# Editing a minibinder against a DUF4276 family protein

The target was a DUF4276 family protein from Bacteroidota.

Target sequence: MKIGLVGEAPNDTECIQVLLEKKYTEFNFFFMLNRINGSNLENQKVKRILRVEYESEKPDIVIFIRDLDAILPNKSMLSRRKTYFNEFNSVVDKKGIFFLNVYEIEALILANHEIFNLTFNSQLVISENVMSISEPKEYLKNFSRQYDESMNVGIFKDLSFETVHDNCLYFEKFIKDFEKLIVKLKGDN

Starting binder sequence: MPEEKYMTVSKSDKDDNKVVIIGKYIEKDGYVYLLAITLKVYEKGKLTKEPEVYKGIYKLKNLKELDEVLDDFAEVWFSIQFGLNS

Co-folded model of the target and the binder:
Amino acid sequence: MKIGLVGEAPNDTECIQVLLEKKYTEFNFFFMLNRINGSNLENQKVKRILRVEYESEKPDIVIFIRDLDAILPNKSMLSRRKTYFNEFNSVVDKKGIFFLNVYEIEALILANHEIFNLTFNSQLVISENVMSISEPKEYLKNFSRQYDESMNVGIFKDLSFETVHDNCLYFEKFIKDFEKLIVKLKGDN
Amino acid sequence: MPEEKYMTVSKSDKDDNKVVIIGKYIEKDGYVYLLAITLKVYEKGKLTKEPEVYKGIYKLKNLKELDEVLDDFAEVWFSIQFGLNS
Repeated sequence: MKIGLVGEAPNDTECIQVLLEKKYTEFNFFFMLNRINGSNLENQKVKRILRVEYESEKPDIVIFIRDLDAILPNKSMLSRRKTYFNEFNSVVDKKGIFFLNVYEIEALILANHEIFNLTFNSQLVISENVMSISEPKEYLKNFSRQYDESMNVGIFKDLSFETVHDNCLYFEKFIKDFEKLIVKLKGDN
Repeated sequence: MPEEKYMTVSKSDKDDNKVVIIGKYIEKDGYVYLLAITLKVYEKGKLTKEPEVYKGIYKLKNLKELDEVLDDFAEVWFSIQFGLNS
């Protein structure tokens, strides 16, 4: 299968790619909108570029990666994320699936915090659900002054897919939805 | 030490898929402090998960604002569990 990845930042798409490749070793992942800063471009122009890339690359699935990005769950922000996804999903003929981080992509690092501890020689302990942590990036920075989000790809390369899946509810749910879509596409053949 | 109290909000659909948000809070000096939130996920009427999805101390003006926060939790978590990619 050929899987397109769309994110807000270059590191986000690469992080999710390296995590998913641990289980889906036969899939071809590629980046879409990779050289475009979405915050600097009009939404209509971004959609036109996405359509060109979609028609050229012909992915079977497009994963849209976004952070909810709130201290507490915000209904209005969720609605904006869903509206954005629905609009972009129409550009890719509804072959999209939404990867919504709760609340930031760094929650996936917290779900396998042992890797962070080995990497930075820290003693972070998570005894509760990682999604109870409102600011995962800042949480990690409090346990190591050497940590910066530009290191995330390297950390993600070492994460255990099963450990993250077992400890992170939104990731577990995404994988369940992703597997349903894969089965549907294979059944159409 | 102020008495710990609970407020509950839920969201469901026609297929008996439901989330229940249970907020633990205290009232002190005319304010409301949210301390923790437990989420219960029901899939087709069966309880499947019961994680804690918030822990901290979050200052709120009153119980109306607490209800709005918990309603937002219910909306978001229902969408994640049942509505995001279905």

All structures, and all gains, losses and neutral effects, were computed rather than measured.

## Step 1: F73Y

Phe73, in binder helix 1, rested against target Leu72 and Pro73. The predicted verdict on F73Y was that it destabilized binding, so the starting design remained the incumbent, the best design so far.

Tyrosine met the same two residues, leaving the loss unexplained by contacts. Its added hydroxyl may have been costly to shield from water beside this nonpolar patch.

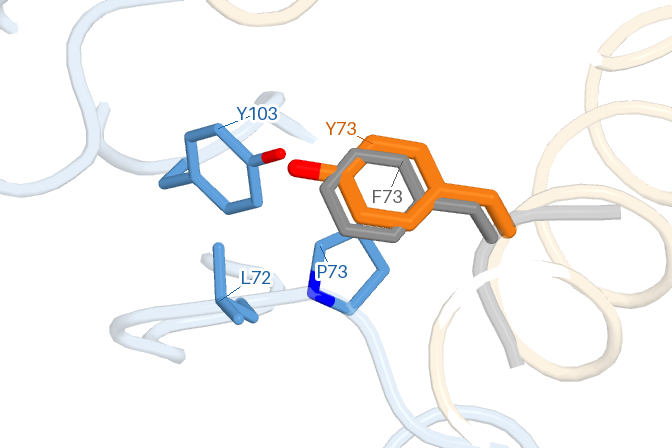
F73Y, with the old side chain in gray, the new one in orange, and target Leu72, Pro73 and Tyr103 in blue. Throughout, dashed lines are the polar contacts of just the one model drawn; some don't hold up in repeat predictions, and the text doesn't count them.

## Step 2: Q81M

Gln81, in binder helix 1, only grazed target Leu169 and Lys173. Q81M improved predicted target engagement, and this variant became the incumbent.

Methionine settled against both residues, with a backbone hydrogen bond to target Lys173. Elsewhere, binder Pro51 reached target Met131, and backbone hydrogen bonds joined binder Val53 and Lys55 to target Tyr103 and Ser132, respectively. A flexible, nonpolar side chain probably suited the leucine and the lysine's hydrocarbon stem better than an amide did.

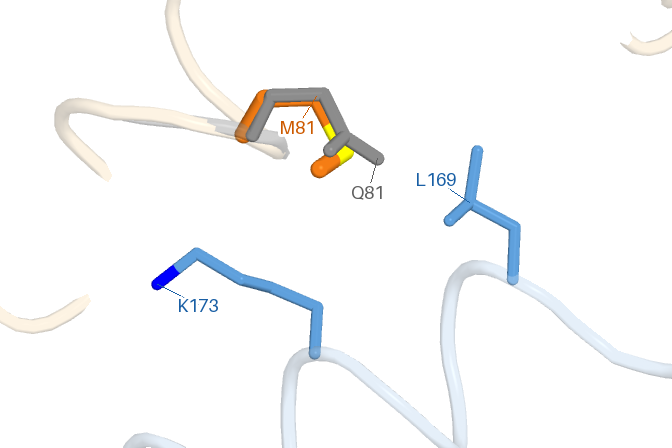
Q81M beside target Leu169 and Lys173.

## Step 3: T48V

Thr48, in binder strand 4, had no lasting contact with the target. Computationally, the binder carrying T48V bound comparably to the incumbent, and the edit was not kept.

Valine also stayed clear of the target. Exchanging a hydroxyl for a methyl preserved the branched shape that suits strands, and apparently mattered little outside the interface.

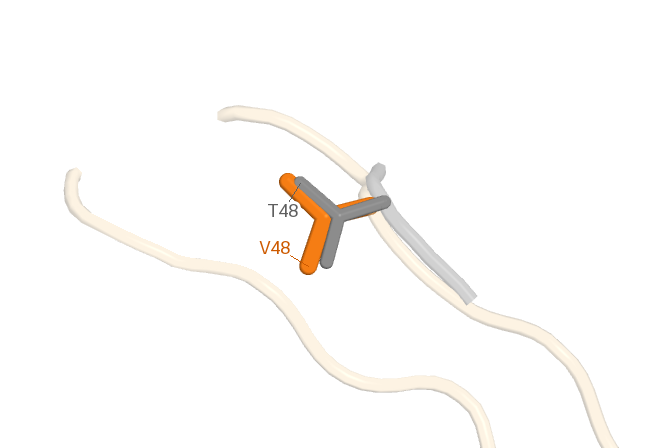
T48V, with no target residue near enough to be drawn.

## Step 4: Y58M

Tyr58, in binder strand 6, lay against target Leu72. With Y58M introduced, predicted affinity held steady, and the incumbent stayed.

Methionine preserved that contact, suggesting that it did not require a ring. Binder Trp77 and Leu84 gained contacts with target Leu169 and Lys82, respectively, while binder Pro51 lost packing and binder Val53 lost its hydrogen bond. These shifts may have offset one another.

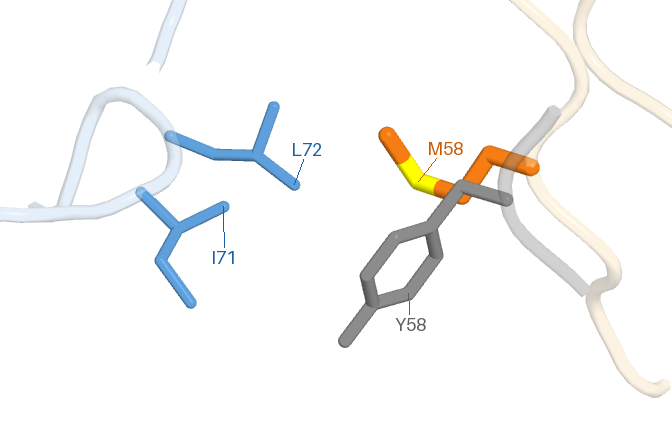
Y58M near target Ile71 and Leu72.

## Step 5: I80E

Ile80, in binder helix 1, lightly brushed target Val102 and Lys173. I80E was predicted to be strongly unfavorable for binding and was discarded.

The variant could not be placed reliably on the target, so its contacts were unknown. Although the nearby lysine offered an opposite charge, glutamate may have faced a largely nonpolar environment, where stripping water from a carboxylate is expensive.

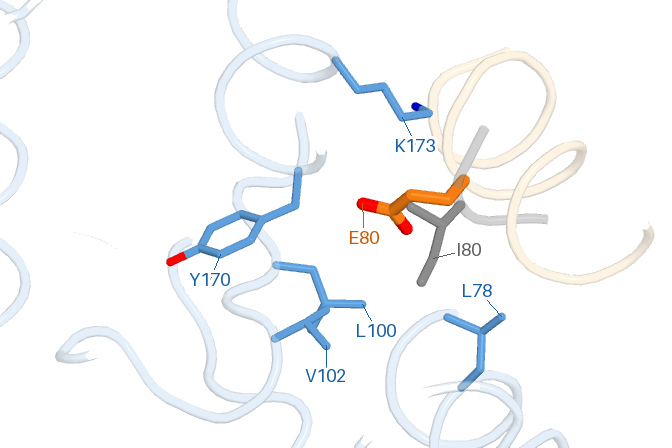
I80E with target Leu78, Leu100, Val102, Tyr170 and Lys173.

## Step 6: Y54F

Tyr54, in binder strand 5, contacted target Leu72. When Y54F was assessed, the modelled binder performed like the incumbent, and tyrosine was retained.

Phenylalanine lay instead against target Asn129, Met131 and Ser132. Binder Glu52 gained a hydrogen bond to target Asn129, while binder Val53 lost its bond to target Tyr103. Removing the hydroxyl seemed to exchange one arrangement for another of similar worth.

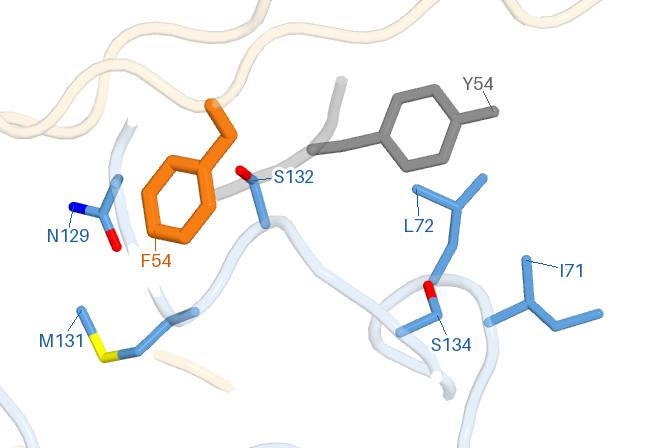
Y54F among target residues including Leu72, Asn129, Met131 and Ser132.

## Step 7: D72N

Asp72, in binder helix 1, touched target Asn74 and Lys75 and formed a salt bridge with the latter. D72N was predicted to stabilize binding, and it joined Q81M in the incumbent.

Asparagine kept only the contact with target Asn74. However, binder Glu52 gained a backbone hydrogen bond with target Ser132, binder Lys55 formed a salt bridge with target Glu128, and binder Val69 reached target Leu72. Giving up one charge pair may have let the binder sit better elsewhere.

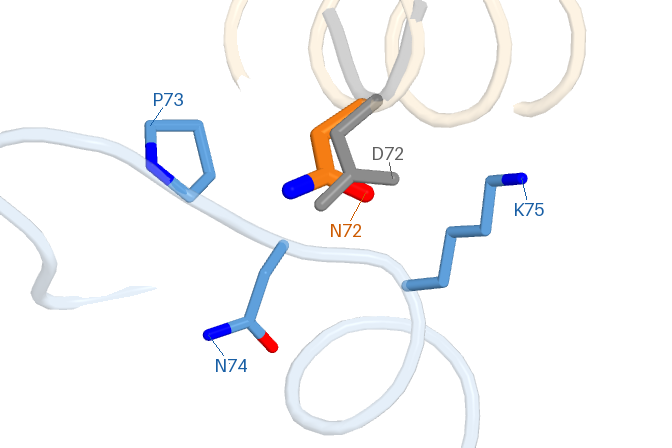
D72N beside target Pro73, Asn74 and Lys75.

## Step 8: F73N

The ring of binder Phe73 still covered target Leu72 and Pro73. F73N reduced predicted engagement relative to the incumbent and was set aside.

Asparagine made only glancing contact with the pair, and the salt bridge from binder Asp71 to target Lys75 disappeared. A small polar group probably could not replace the ring's broad nonpolar face, even though neighboring helix residues picked up contacts.

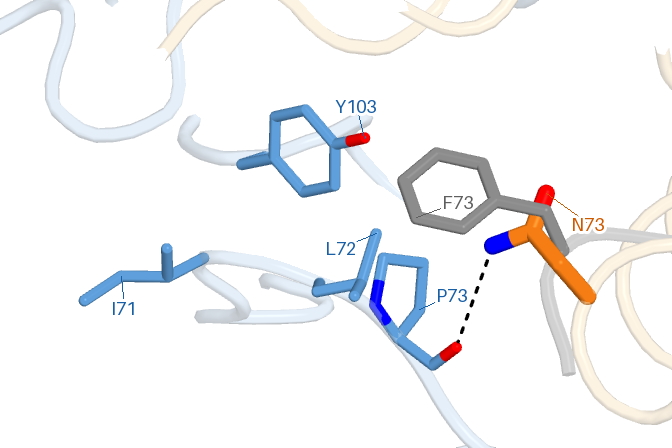
F73N with target Ile71, Leu72, Pro73 and Tyr103.

## Step 9: V69Y

Val69, in binder helix 1, leaned on target Leu72. With V69Y introduced, predicted affinity fell, so valine stayed.

Tyrosine met target Pro73 instead. New polar contacts appeared elsewhere, but binder Glu52 lost its hold on target Ser132, and binder Tyr58 left target Ile71. The bulkier side chain may have nudged the binder out of its preferred seating.

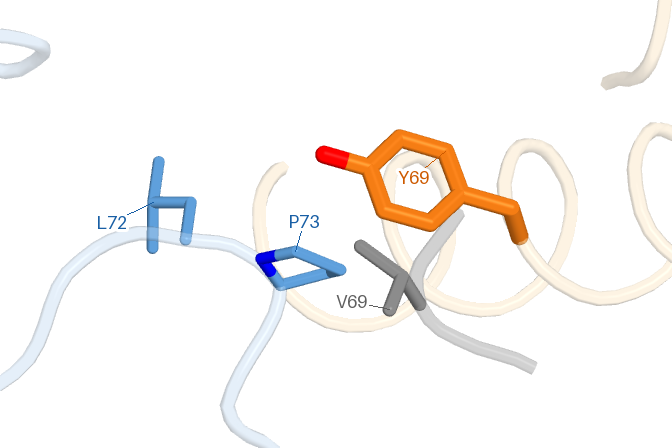
V69Y next to target Leu72 and Pro73.

## Step 10: W77V

Trp77, in binder helix 1, spanned target Val102, Met131 and Leu169. W77V was computed to be highly unfavorable for binding, and the incumbent stood.

Valine scarcely reached target Met131 and Leu169. Binder Val76 picked up target Leu68 and Val102, but binder Lys49 lost target Leu169. The likely problem was size, since valine could fill little of the hydrophobic space that the indole had occupied.

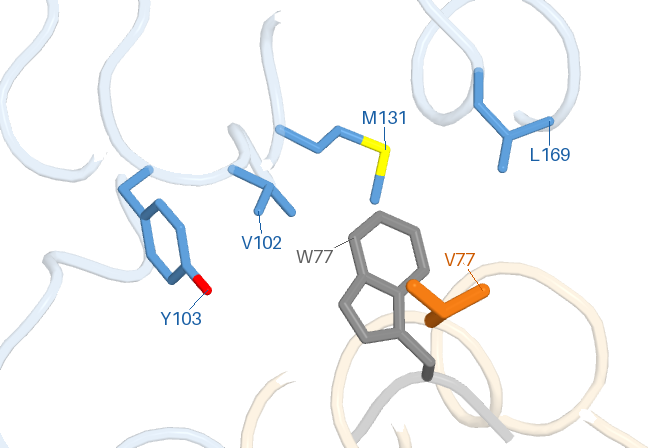
W77V facing target Val102, Tyr103, Met131 and Leu169.

## Step 11: E52R

Glu52, in a binder loop, lay against target Ser132 and shared a backbone hydrogen bond with it, while sitting near the like charge of target Glu128. On assessment, the E52R binder was predicted to underperform the incumbent by a wide margin, and it was dropped.

Arginine merely skimmed target Glu128, Asn129 and Ser132, with no salt bridge and no backbone bond. Reversing the charge removed an apparent repulsion, but probably disturbed the local geometry that held the two backbones together.

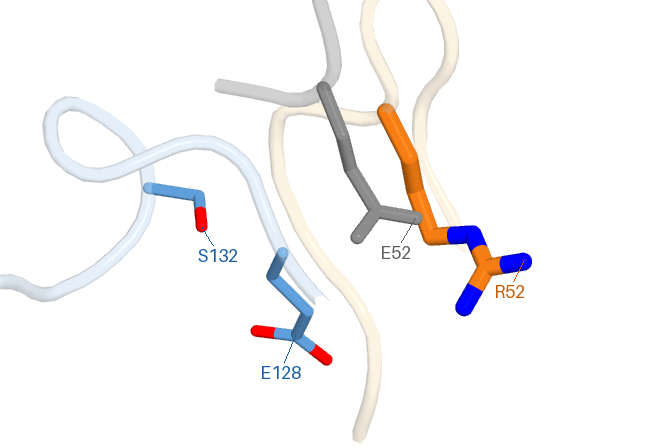
E52R near target Glu128 and Ser132.

## Step 12: V53L and Y58F

Binder Val53, in strand 5, touched target Met131 and made a backbone hydrogen bond to target Tyr103. Binder Tyr58 lay against target Ile71 and Leu72. The predicted verdict on V53L with Y58F was destabilizing for binding, and neither was kept.

Leucine lost the hydrogen bond and made only faint contacts, while phenylalanine retained target Leu72 alone. Binder Glu52 also parted from target Ser132. Leucine may have suited the strand less well than valine, but the effects of the two edits could not be separated.

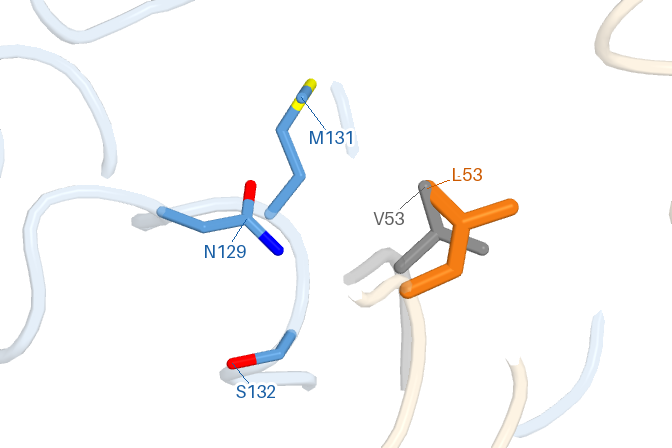
V53L with target Asn129, Met131 and Ser132.

## Step 13: K55L

Lys55, in binder strand 5, lay along target Glu128, formed a salt bridge with it, and shared a backbone hydrogen bond with target Ser132. K55L reduced modelled target engagement, so lysine remained.

Leucine preserved the packing and the backbone bond but could not form the salt bridge. That missing charge pair was the likeliest cause, although binder Glu52 also lost its packing against target Ser132.

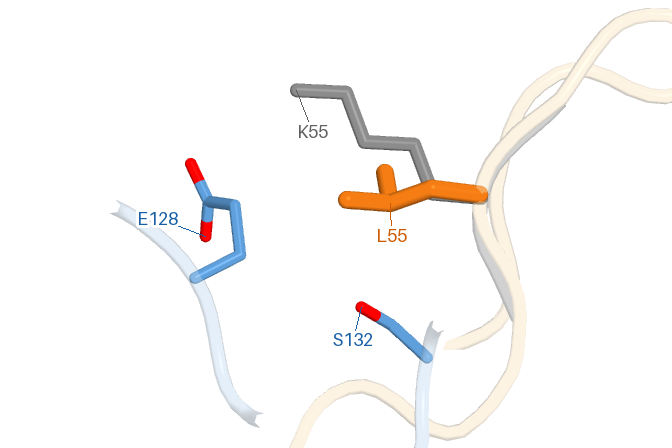
K55L beside target Glu128 and Ser132.

## Step 14: W77H

Binder Trp77 occupied the patch formed by target Val102, Met131 and Leu169. Computationally, the binder carrying W77H bound far less favorably than the incumbent, and the edit was rejected.

Histidine left all three partners for target Tyr170, which it touched and hydrogen bonded. Aromatic character alone was apparently insufficient: the smaller, more polar ring offered much less hydrophobic surface.

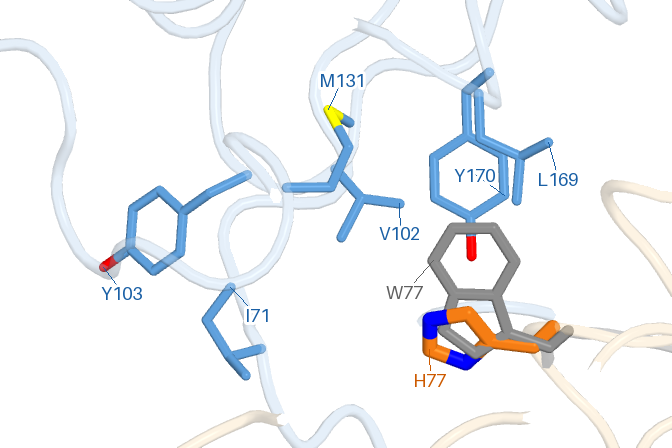
W77H among target residues including Val102, Met131, Leu169 and Tyr170.

## Step 15: I37V and I80V

Binder Ile37, in strand 3, had no persistent target contact, and binder Ile80 only just reached target Val102 and Lys173. With I37V and I80V introduced, predicted affinity rose, and both entered the incumbent.

Binder Val37 remained out of contact, while binder Val80 grazed target Val102, Tyr170 and Lys173. Binder Asn72 shifted from target Asn74 to Pro73, and some packing against target Ile71 and Leu72 was lost. These contacts did not explain the gain. Trimming the side chains may have eased the fit, but neither edit could be credited alone.

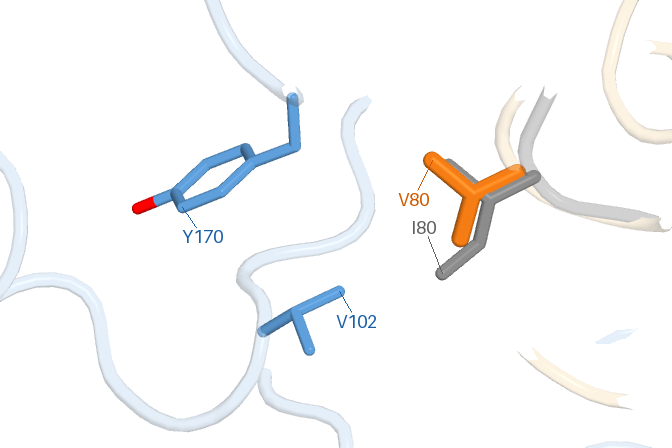
I80V near target Val102 and Tyr170.

## Step 16: W77I and N85W

Binder Trp77 still bridged target Val102, Met131 and Leu169. Binder Asn85, in a loop, touched target Ile97, Phe98 and Asp177 and hydrogen bonded to the phenylalanine's backbone. Together, W77I and N85W were predicted to be very unfavorable for binding, and both were discarded.

Isoleucine retained only target Met131. The new tryptophan contacted target Lys82, Phe98 and Leu100, with a backbone bond to the phenylalanine. The loss resembled those from earlier replacements of binder Trp77, though the contribution of N85W remained unknown.

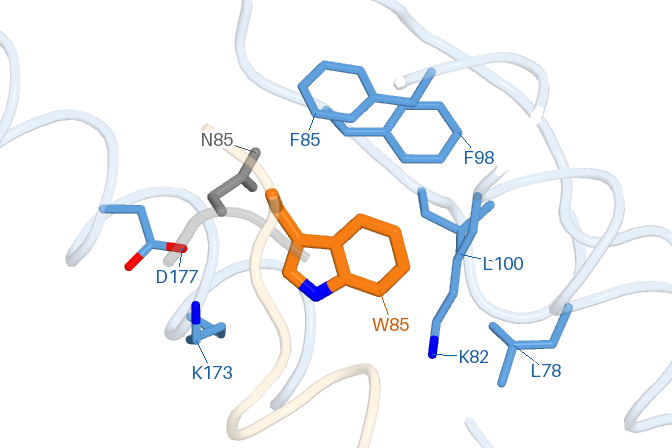
N85W with target residues including Lys82, Phe98, Leu100 and Asp177.

## Step 17: F73N

In the incumbent that now included I37V and I80V, binder Phe73 still sat against target Leu72 and Pro73. Assessed in this background, the F73N binder fell far short of the incumbent in predicted binding, and phenylalanine stayed.

No dependable bound arrangement emerged. The penalty exceeded that in step 8, suggesting that this incumbent relied more heavily on the ring.

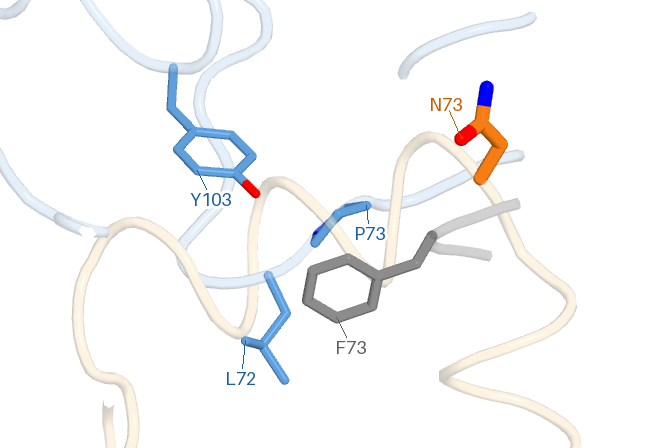
F73N laid onto the earlier design's pose, with target Leu72, Pro73 and Tyr103.

## Step 18: V80M and M81Y

In binder helix 1, Val80 skimmed target Val102, Tyr170 and Lys173. Binder Met81 lay against target Leu169 and Lys173, with a backbone hydrogen bond to the latter. V80M with M81Y was predicted to be strongly destabilizing for binding, and the incumbent was retained.

The new methionine contacted target Leu100, Val102 and Tyr170, while tyrosine kept target Lys173 but lost Leu169. Binder Lys55 also lost its backbone bond with target Ser132. Two larger neighbors may have crowded the helix face, although neither was tested alone.

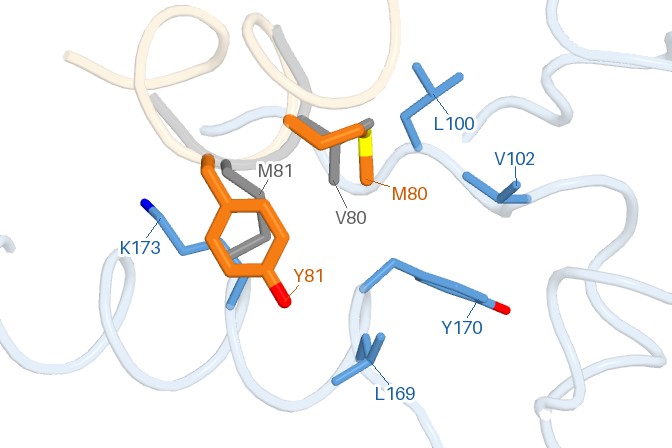
V80M and M81Y with target Leu100, Val102, Leu169, Tyr170 and Lys173.

## The design carrying I37V, D72N, I80V and Q81M

The incumbent from step 15 was the best design overall. It ranked far above the start in predicted binding, and its interface was modelled with confidence.

Final binder sequence: MPEEKYMTVSKSDKDDNKVVIIGKYIEKDGYVYLLAVTLKVYEKGKLTKEPEVYKGIYKLKNLKELDEVLDNFAEVWFSVMFGLNS

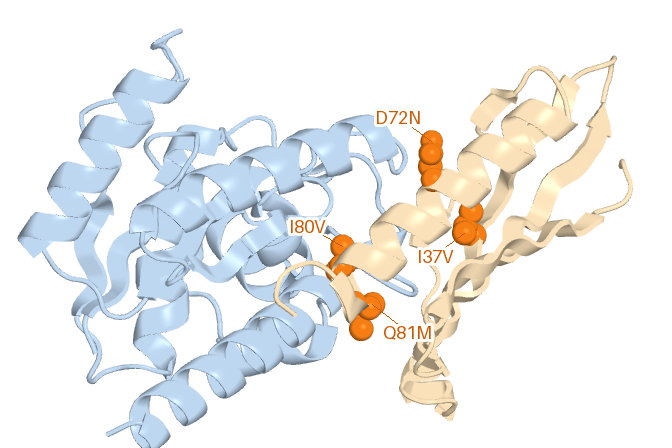
The whole final complex, with the target in pale blue, the binder in pale orange, and side chains that differ from the start as orange spheres.

## What this target wanted from a binder

The predictions favored a hydrophobic face on binder helix 1: Trp77 across target Val102, Met131 and Leu169, binder Phe73 against target Leu72 and Pro73, and binder Met81 along target Leu169 and Lys173. On the same helix, they preferred neutral asparagine to aspartate at position 72 and valine to tyrosine at 69. A compact, nonpolar valine at 80 was favored in combination with I37V.

Beyond the helix, the favored design kept binder Glu52 and Lys55 against target Ser132, with the lysine's positive charge paired to target Glu128. Binder positions 48, 54 and 58 each tolerated the single nonpolar replacement tried. Salt bridges from binder Glu43, Lys49 and Asp71, and loop contacts from binder Leu84 and Asn85 around target Phe98, were also present, though their individual worth was untested.

The predictions argued against shrinking binder Trp77, adding polarity at binder position 73, placing glutamate at 80, enlarging 80 and 81 together, reversing the charge at 52 or removing it at 55.